The target is a bacterial quercetin 2,3-dioxygenase.

Target sequence: MSKRYAKLGPGEGPNYDWENDHTFVKVSGQDTDGAYTLMEDNLKASFALGLHRHDTHAETFYFLEGAVDFYVDGDWHRCTPGTTMHVPPGVPHACRVADGAPARMLMIFQPSGFDGFLAELAKMTEADFADEAKMAELNARYDIVPMGPVPAHPEDRV

Starting nanobody, numbered sequentially along the chain: QVQLVESGGGLVQAGGSLRLSCAASGRTFSSSSMGWFRQAPGKEREFVAVVNSSGDSTDYAHSVKGRFTISRDNAKNTVYLQMNSLKPEDTAVYYCAVGYFFGGLVRAKYWGQGTQVTVSS

A model of the two together, with the target as the first chain:
């Protein structure tokens, strides 16, 4: 069956329940002919994402519940519901949930590709994960350039 | 095909130390990042520590930084977690894992059976 639109309710769509977040594909790259991917991310209390950049794609975040501490280009920002954070190509960023509490956000990836990254990751075998070169190649194919751990936050000081 | 086996857990008094080991069989993991996680009753599994393939890059959860040390011995295909200054809140089943790890992000796919650590006050 083919409709000229798509509707996904809460909890619907391809999804992957990881150790520290639960990702949902709400609009796929196939839906948009490669223009973008829209994701919902339910961040668990342990969620963190280390410093990295993307050289050829942009990310836009819209925060829905809870708070996320977001590091962008040298600055920390507390992102609360209703906040938008747009990260152009080349800009280093990292994040973690604020105060160890769950959060929820939308993510737009332009152009698309991230839904393919998640699908590929979900299919990987133990041998794949044991191969550091293959994991580095995965990052490269999906425009992920690692730059280190989550930077120190001023609130982590004595 | 691969098996991850944790050992070294047990009962220890607060302030004590334990060293956990995770032995991999079925293949060599000298080219992989490996992590330790824990789960207390009624709580979500949480990240504890991760070490890269060479052993020269590590990361820790804030709650254990300065008290726990992750290391590896690639010749023995084994990852260790040295736990010092243990507290009752460190009581949990500890798991080692292989998966995608990225500066605190955990998308682990393969888990061991776990080893119980109990810290009495």
């Amino acid at each position: 069956m083919s409709k000229r639109y798509a509707k996904l309710g809460p909890g619907e769509g391809p999804n992957y329940d990881w150790e520290n977040d639960h990702t949902f594909v709400k609009v796929s790259g196939q839906d948009t002919d490669g223009a973008y991917t829209l994701m919902e991310d339910n961040l668990k209390a342990s969620f963190a994402l280390g410093l990295h950049r993307h050289d050829t794609h942009a990310e836009t975040f819209y925060f829905l519940e809870g708070a996320v501490d977001f590091y962008v280009d040298g600055d920390w920002h507390r992102c609360t519901p209703g906040t938008t954070m747009h990260v152009p190509p080349g800009v280093p960023h990292a994040c973690r949930v604020a105060d160890g509490a769950p959060a929820r956000m939308l993510m737009i990836f332009q152009p698309s590709g991230f839904d393919g990254f998640l699908a590929e990751l979900a299919k990987m075998t133990e041998a794949d994960f044991a191969d550091e070169a293959k994991m580095a190649e995965l990052n490269a194919r999906y425009d992920i350039v690692p730059m280190g751990p989550v930077p120190a936050h001023p609130e982590d000081r004595v | 095909q691969v098996q991850l086996v944790e050992s070294g857990g047990g009962l220890v008094q607060a302030g004590g130390s334990l060293r956990l080991s995770c032995a991999a069989s079925g293949r060599t993991f000298s080219s992989s990042s490996m992590g330790w996680f824990r789960q207390a009753p009624g709580k979500e599994r949480e990240f504890v520590a991760v070490v890269n393939s060479s052993g020269d890059s590590t990361d820790y959860a804030h709650s254990v930084k300065g008290r726990f040390t992750i290391s590896r011995d690639n010749a023995k295909n084994t990852v260790y977690l040295q736990m010092n200054s243990l507290k009752p809140e460190d009581t949990a089943v500890y798991y080692c894992a292989v998966g995608y790890f990225f500066g605190g992000l955990v998308r682990a796919k393969y888990w061991g059976q776990g080893t119980q650590v109990t810290v009495s006050s």

All structures and binding outcomes here are computational predictions, and none was measured.

## Mutant 1: A108I

A108I weakened predicted binding. A108, in CDR3, had made no steady contact with the target, and the isoleucine version could not be placed reliably. The contacts offered no explanation, and the starting design remained the incumbent.

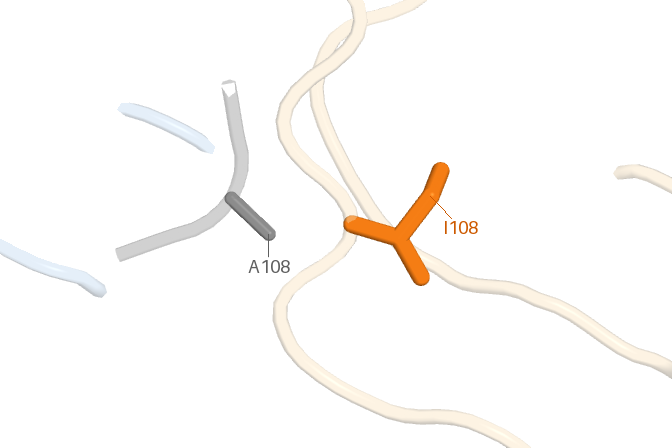
Close-up of A108I, with the old side chain gray and the new one orange; target residues, blue in these views, are too distant to appear here. These views use one predicted model apiece and draw its polar contacts as dashes; the text follows the consensus of the predictions, so the two can differ.

## Mutant 2: F102L/Y110V

With F102L/Y110V, both in CDR3, predicted binding was stronger. L102 kept the phenylalanine's contacts with target L49, H52, I144 and P146, and its backbone hydrogen bond to target G50. V110 gave up the tyrosine's hold on target T125, E126 and F129, while binder R107 picked up F129 and binder K109 reached E126. Neither swap could be credited alone, and both were carried forward.

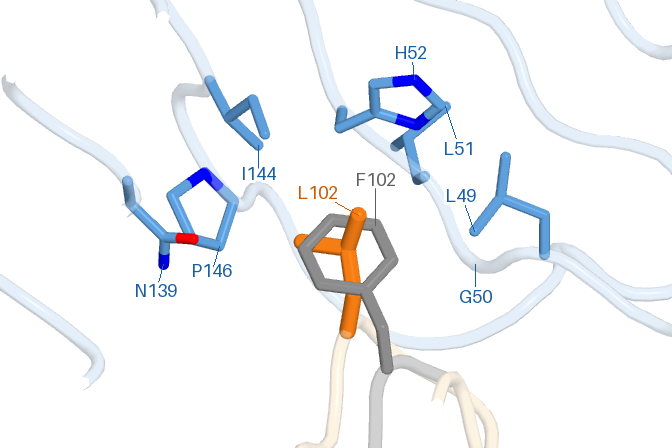
F102L beside target L49, G50, H52, I144 and P146.

## Mutant 3: V98T/L102E

V98T/L102E made predicted binding much weaker, with no trustworthy pose. In CDR3, V98 had rested on target A130, and L102 on the largely nonpolar patch around target L49 and I144. Both swaps added polarity, and burying a carboxylate at 102 was plausibly the greater cost.

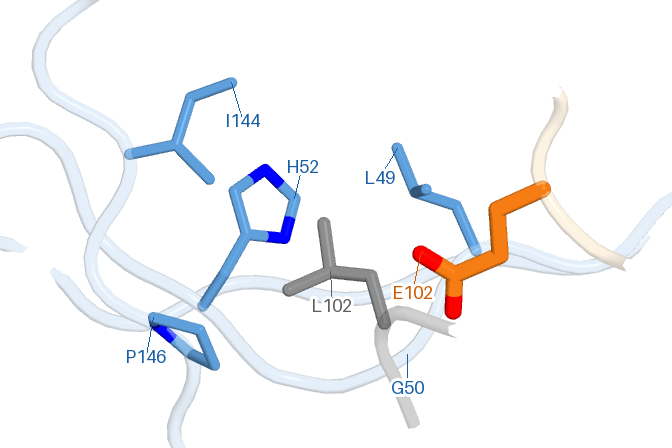
L102E laid onto the earlier pose, near target L49, H52, I144 and P146.

## Mutant 4: R27K/K109E

Predicted binding fell sharply for R27K/K109E, and the complex became uncertain. R27 in CDR1 had touched target A130, while K109 in CDR3 had lain against target E126 and F129. A glutamate may have been repelled by E126, though it was not tested alone.

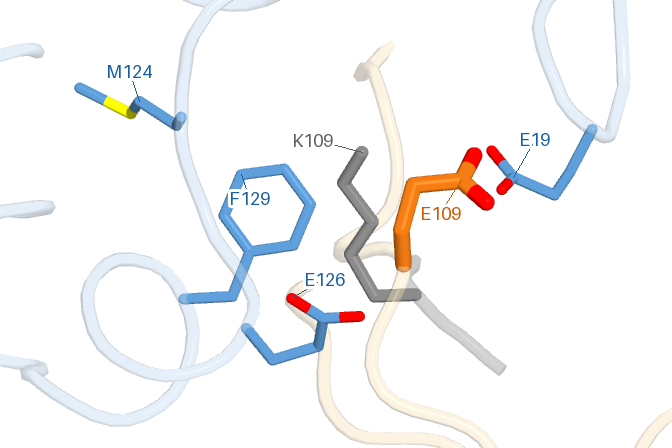
K109E laid onto the earlier pose, near target E126 and F129.

## Mutant 5: F29V/L102Y/G103L

F29V/L102Y/G103L gave weaker predicted binding and no dependable pose. F29 in CDR1 had contacted target A130, L102 had covered the target's L49 patch, and G103 had grazed target G50, G148 and P149. Phenylalanine had fitted at 102, so a ring alone seemed less suspect than the added hydroxyl, crowding at 103 or the smaller residue at 29.

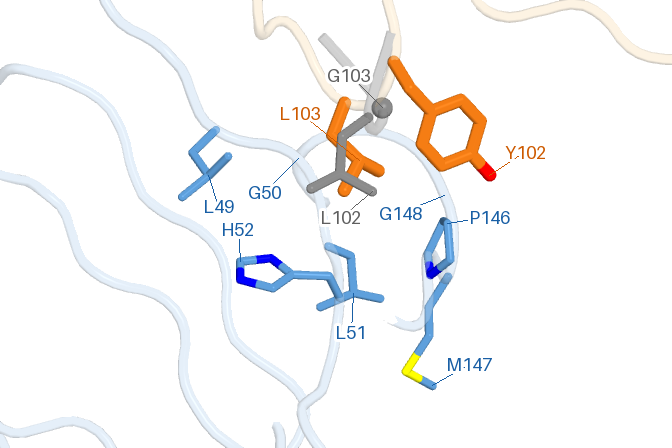
L102Y and G103L near target L49, G50, H52, P146 and G148.

## Mutant 6: K109S

K109S strengthened predicted binding greatly and became the incumbent. The lysine had leaned on target E126 and F129, whereas serine only brushed F129. The pose shifted: binder S33 gained a hydrogen bond to target E132, and framework E44 met target A45 and S46. A small side chain probably let the nanobody settle differently.

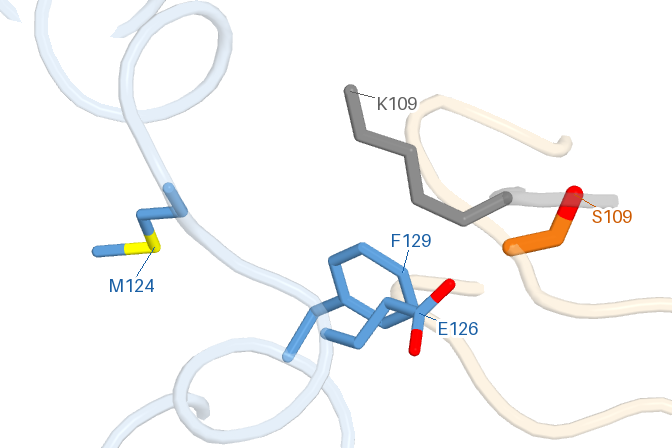
K109S near target M124, E126 and F129.

## Mutant 7: S33K/D59L/S109L

For S33K/D59L/S109L, predicted binding was much weaker. In CDR1, K33 still touched target E132 but lacked serine's hydrogen bond. In CDR2, L59 added target G148 to the existing P149 contact. L109 restored bulk against target E126 and F129, and binder R45 lost its salt bridge to target E19. The result fitted a preference for small residues at 33 and 109, without isolating either.

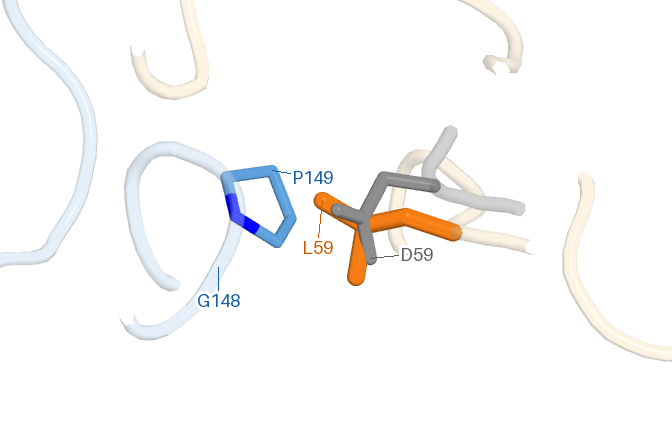
D59L beside target G148 and P149.

## Mutant 8: L105I

L105I alone cut predicted binding sharply. This CDR3 leucine had nestled against target N20, F47 and L49, with a backbone hydrogen bond to target A48. Isoleucine only skimmed target E19 and N20, and binder Y100 lost target F117. Branching next to the backbone probably suited this loop arrangement poorly.

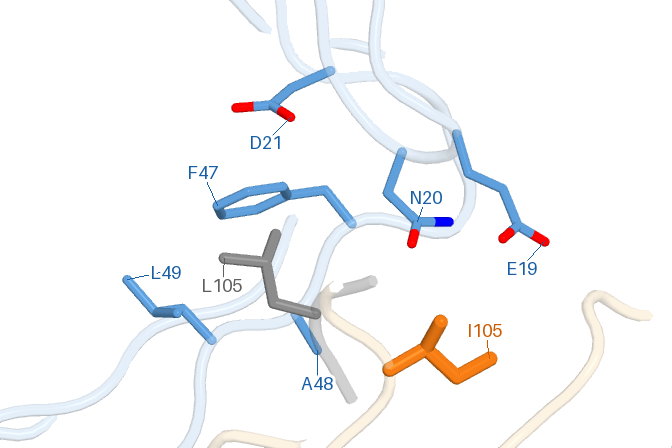
L105I near target E19, N20, F47, A48 and L49.

## Mutant 9: F29Q/S33R/L105E

F29Q/S33R/L105E left predicted binding far weaker and the pose unresolved. The swaps replaced the ring touching target A130, the serine bonded to target E132, and the leucine against target F47 and L49. A charge on that hydrophobic surface was a likely liability, but any of the three could have contributed.

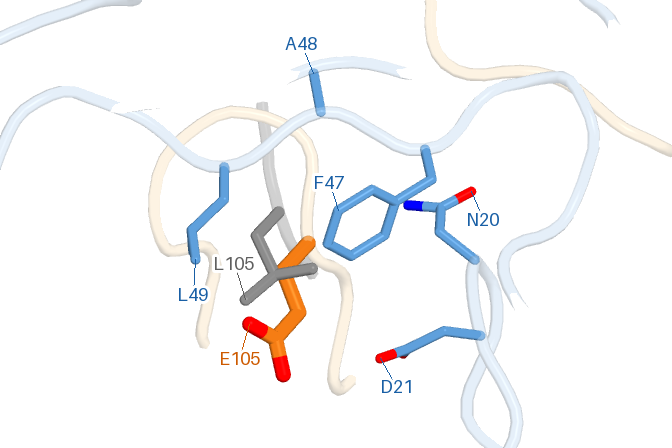
L105E near target N20, D21, F47 and L49.

## Mutant 10: G103Y/G104T

G103Y/G104T brought a large drop in predicted binding, with no credible placement. These CDR3 glycines had made only light contact, G103 around target G50 and P149, and G104 around target N20 and A48. The larger residues may have lacked room or disturbed the turn.

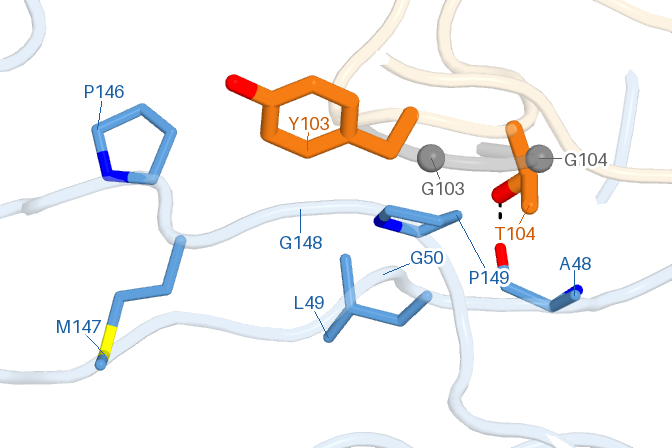
G103Y and G104T near target A48, G50, G148 and P149.

## Mutant 11: G104P/L105I/R107K

G104P/L105I/R107K improved predicted binding and took over as incumbent. The pose shifted, and P104 sat against target F114, F117 and I144. I105 moved from the leucine's site to target W18 and L121. K107 kept target W18 and gained F129, but lost arginine's L121 contact and its salt bridge to target D21. Framework H62 reached target R96.

Since L105I had been costly alone, its value evidently depended on its neighbours. Proline may have shaped the loop so that isoleucine faced a different hydrophobic surface.

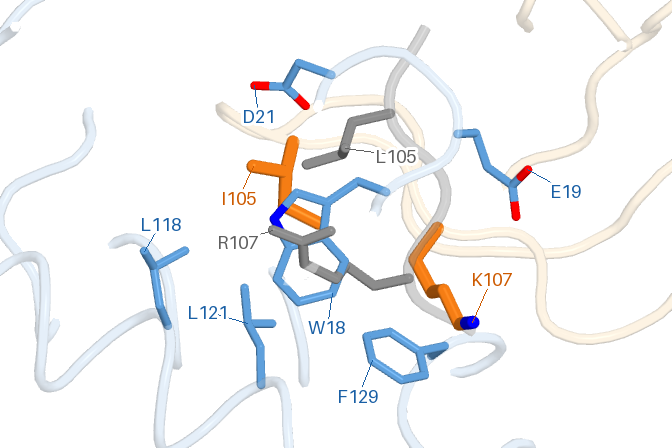
L105I and R107K, with the old binder laid onto the new pose, near target W18, D21, L121 and F129.

## Mutant 12: A108K

Predicted binding was much weaker with A108K, which could not be positioned with confidence. In the incumbent, A108 had come to lie against target E19, hydrogen bonding to it through the backbone. Lysine might have seemed a natural partner for that glutamate, but its long, charged side chain probably fitted poorly there.

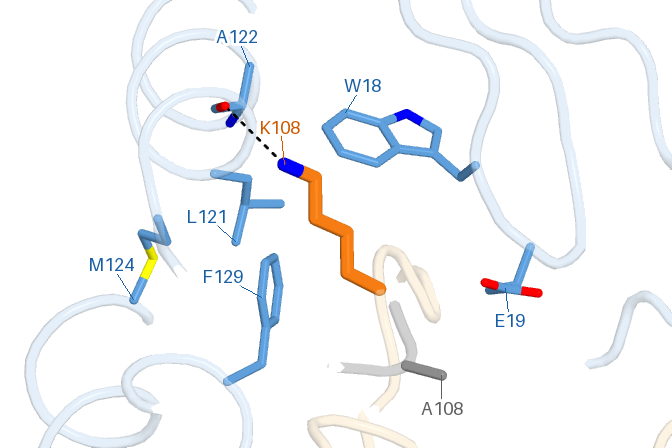
A108K near target W18, E19, L121 and F129.

## Mutant 13: S53W/A108K/S109N

S53W/A108K/S109N also weakened predicted binding greatly and yielded no reliable complex. S53 in CDR2 had hydrogen bonded to target E132, S109 to the backbone of target E126, and A108 to target E19. A108K had been damaging by itself, so little could be concluded about enlarging either serine.

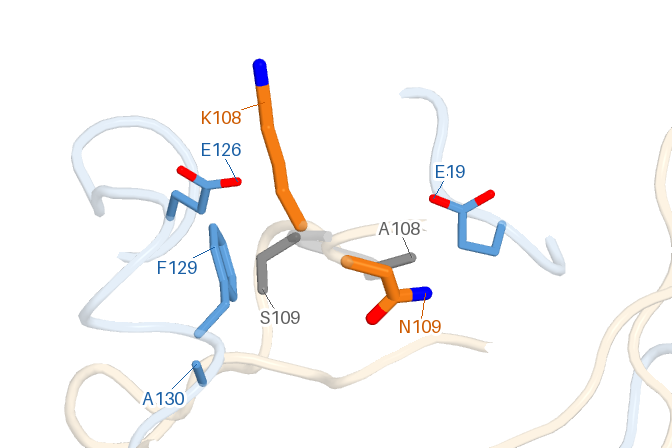
S109N and A108K laid onto the earlier pose, near target E19, E126 and F129.

## Mutant 14: L102W/A108I/V110Y

L102W/A108I/V110Y produced stronger predicted binding, and all three swaps were kept. L102 had by then been only loosely engaged, and W102 made a backbone hydrogen bond to target N139. I108 preserved alanine's contacts with target E19, so a swap that had hurt in the starting design was accommodated here. Y110 lay against target E126 and A130, where valine had hardly reached E126. The extra aromatic surface may have helped, but no swap was isolated.

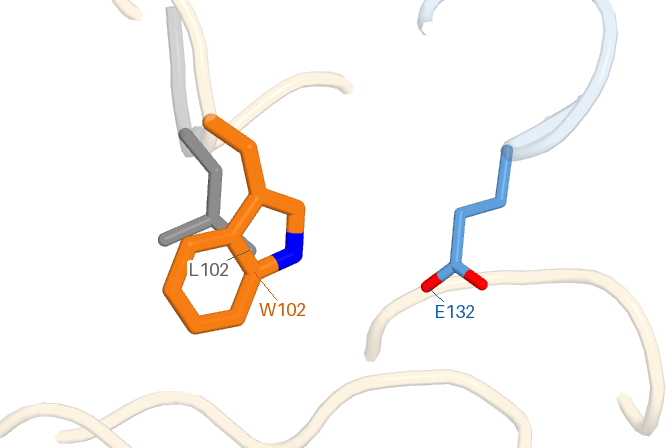
L102W near target E132.

## Mutant 15: I105L/K107R/I108A

I105L/K107R/I108A restored three starting residues and made predicted binding far weaker. The pose moved, with L105 trading target W18 and L121 for F117. R107 left target W18 and formed a salt bridge with target E126. A108 lost target E19, and binder Y100 lost target F129. The new salt bridge apparently could not repay those losses.

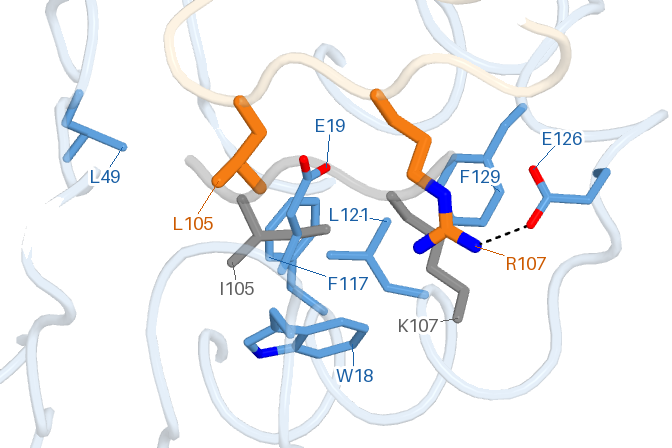
I105L and K107R near target W18, F117, L121, E126 and F129.

## Mutant 16: P104G/K107R

With P104G/K107R, predicted binding dropped steeply. Glycine abandoned target F114, F117 and I144 and only glanced off target A48 and L49. R107 kept lysine's contacts with target W18 and F129, while binder W102 lost its bond to target N139. This pointed to the missing proline, although arginine featured in both this mutant and the preceding one and could not be cleared.

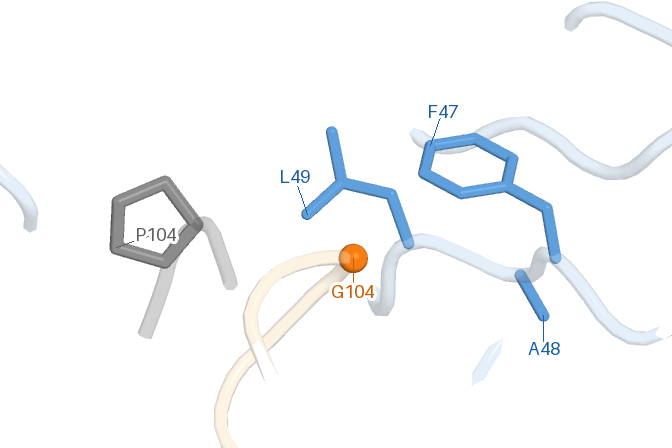
P104G, with the old binder laid onto the new pose, near target F47, A48 and L49.

## What the predictions favor

Mutant 14 was the best design, with a confidently modelled interface and much stronger predicted binding than the start. It carried F102W/G104P/L105I/R107K/A108I/K109S.

Its sequence: QVQLVESGGGLVQAGGSLRLSCAASGRTFSSSSMGWFRQAPGKEREFVAVVNSSGDSTDYAHSVKGRFTISRDNAKNTVYLQMNSLKPEDTAVYYCAVGYFWGPIVKISYWGQGTQVTVSS

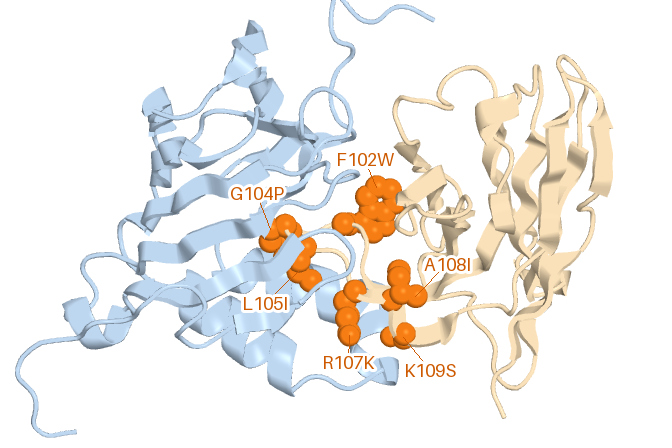
The whole final complex, with the target pale blue, the binder pale orange and side chains that differ from the start as orange spheres.

The predictions favor a CDR3 that covers the target's hydrophobic surface. Binder Y100, never varied, lay against target F117, L121, F129 and M135 and hydrogen bonded to N139. Proline at 104 met target F114, F117 and I144, isoleucine at 105 met W18 and L121, and lysine at 107 met W18 and F129. These three are best kept together. Aromatics at 102 and 110 suited this arrangement, as did a nonpolar residue at 108, whose backbone joined that of V106 in holding target E19.

At the acidic edge, the predictions favor small polar side chains: binder S33 and S53 at target E132, and especially S109 at target E126. They argue against lysine at 108 and, less directly, against glutamate at 102, 105 or 109 and bulk at 33, 103 or 109. Swaps at 105 and 108 fared differently as their neighbours changed, so any shift in pose is a reason to retest them.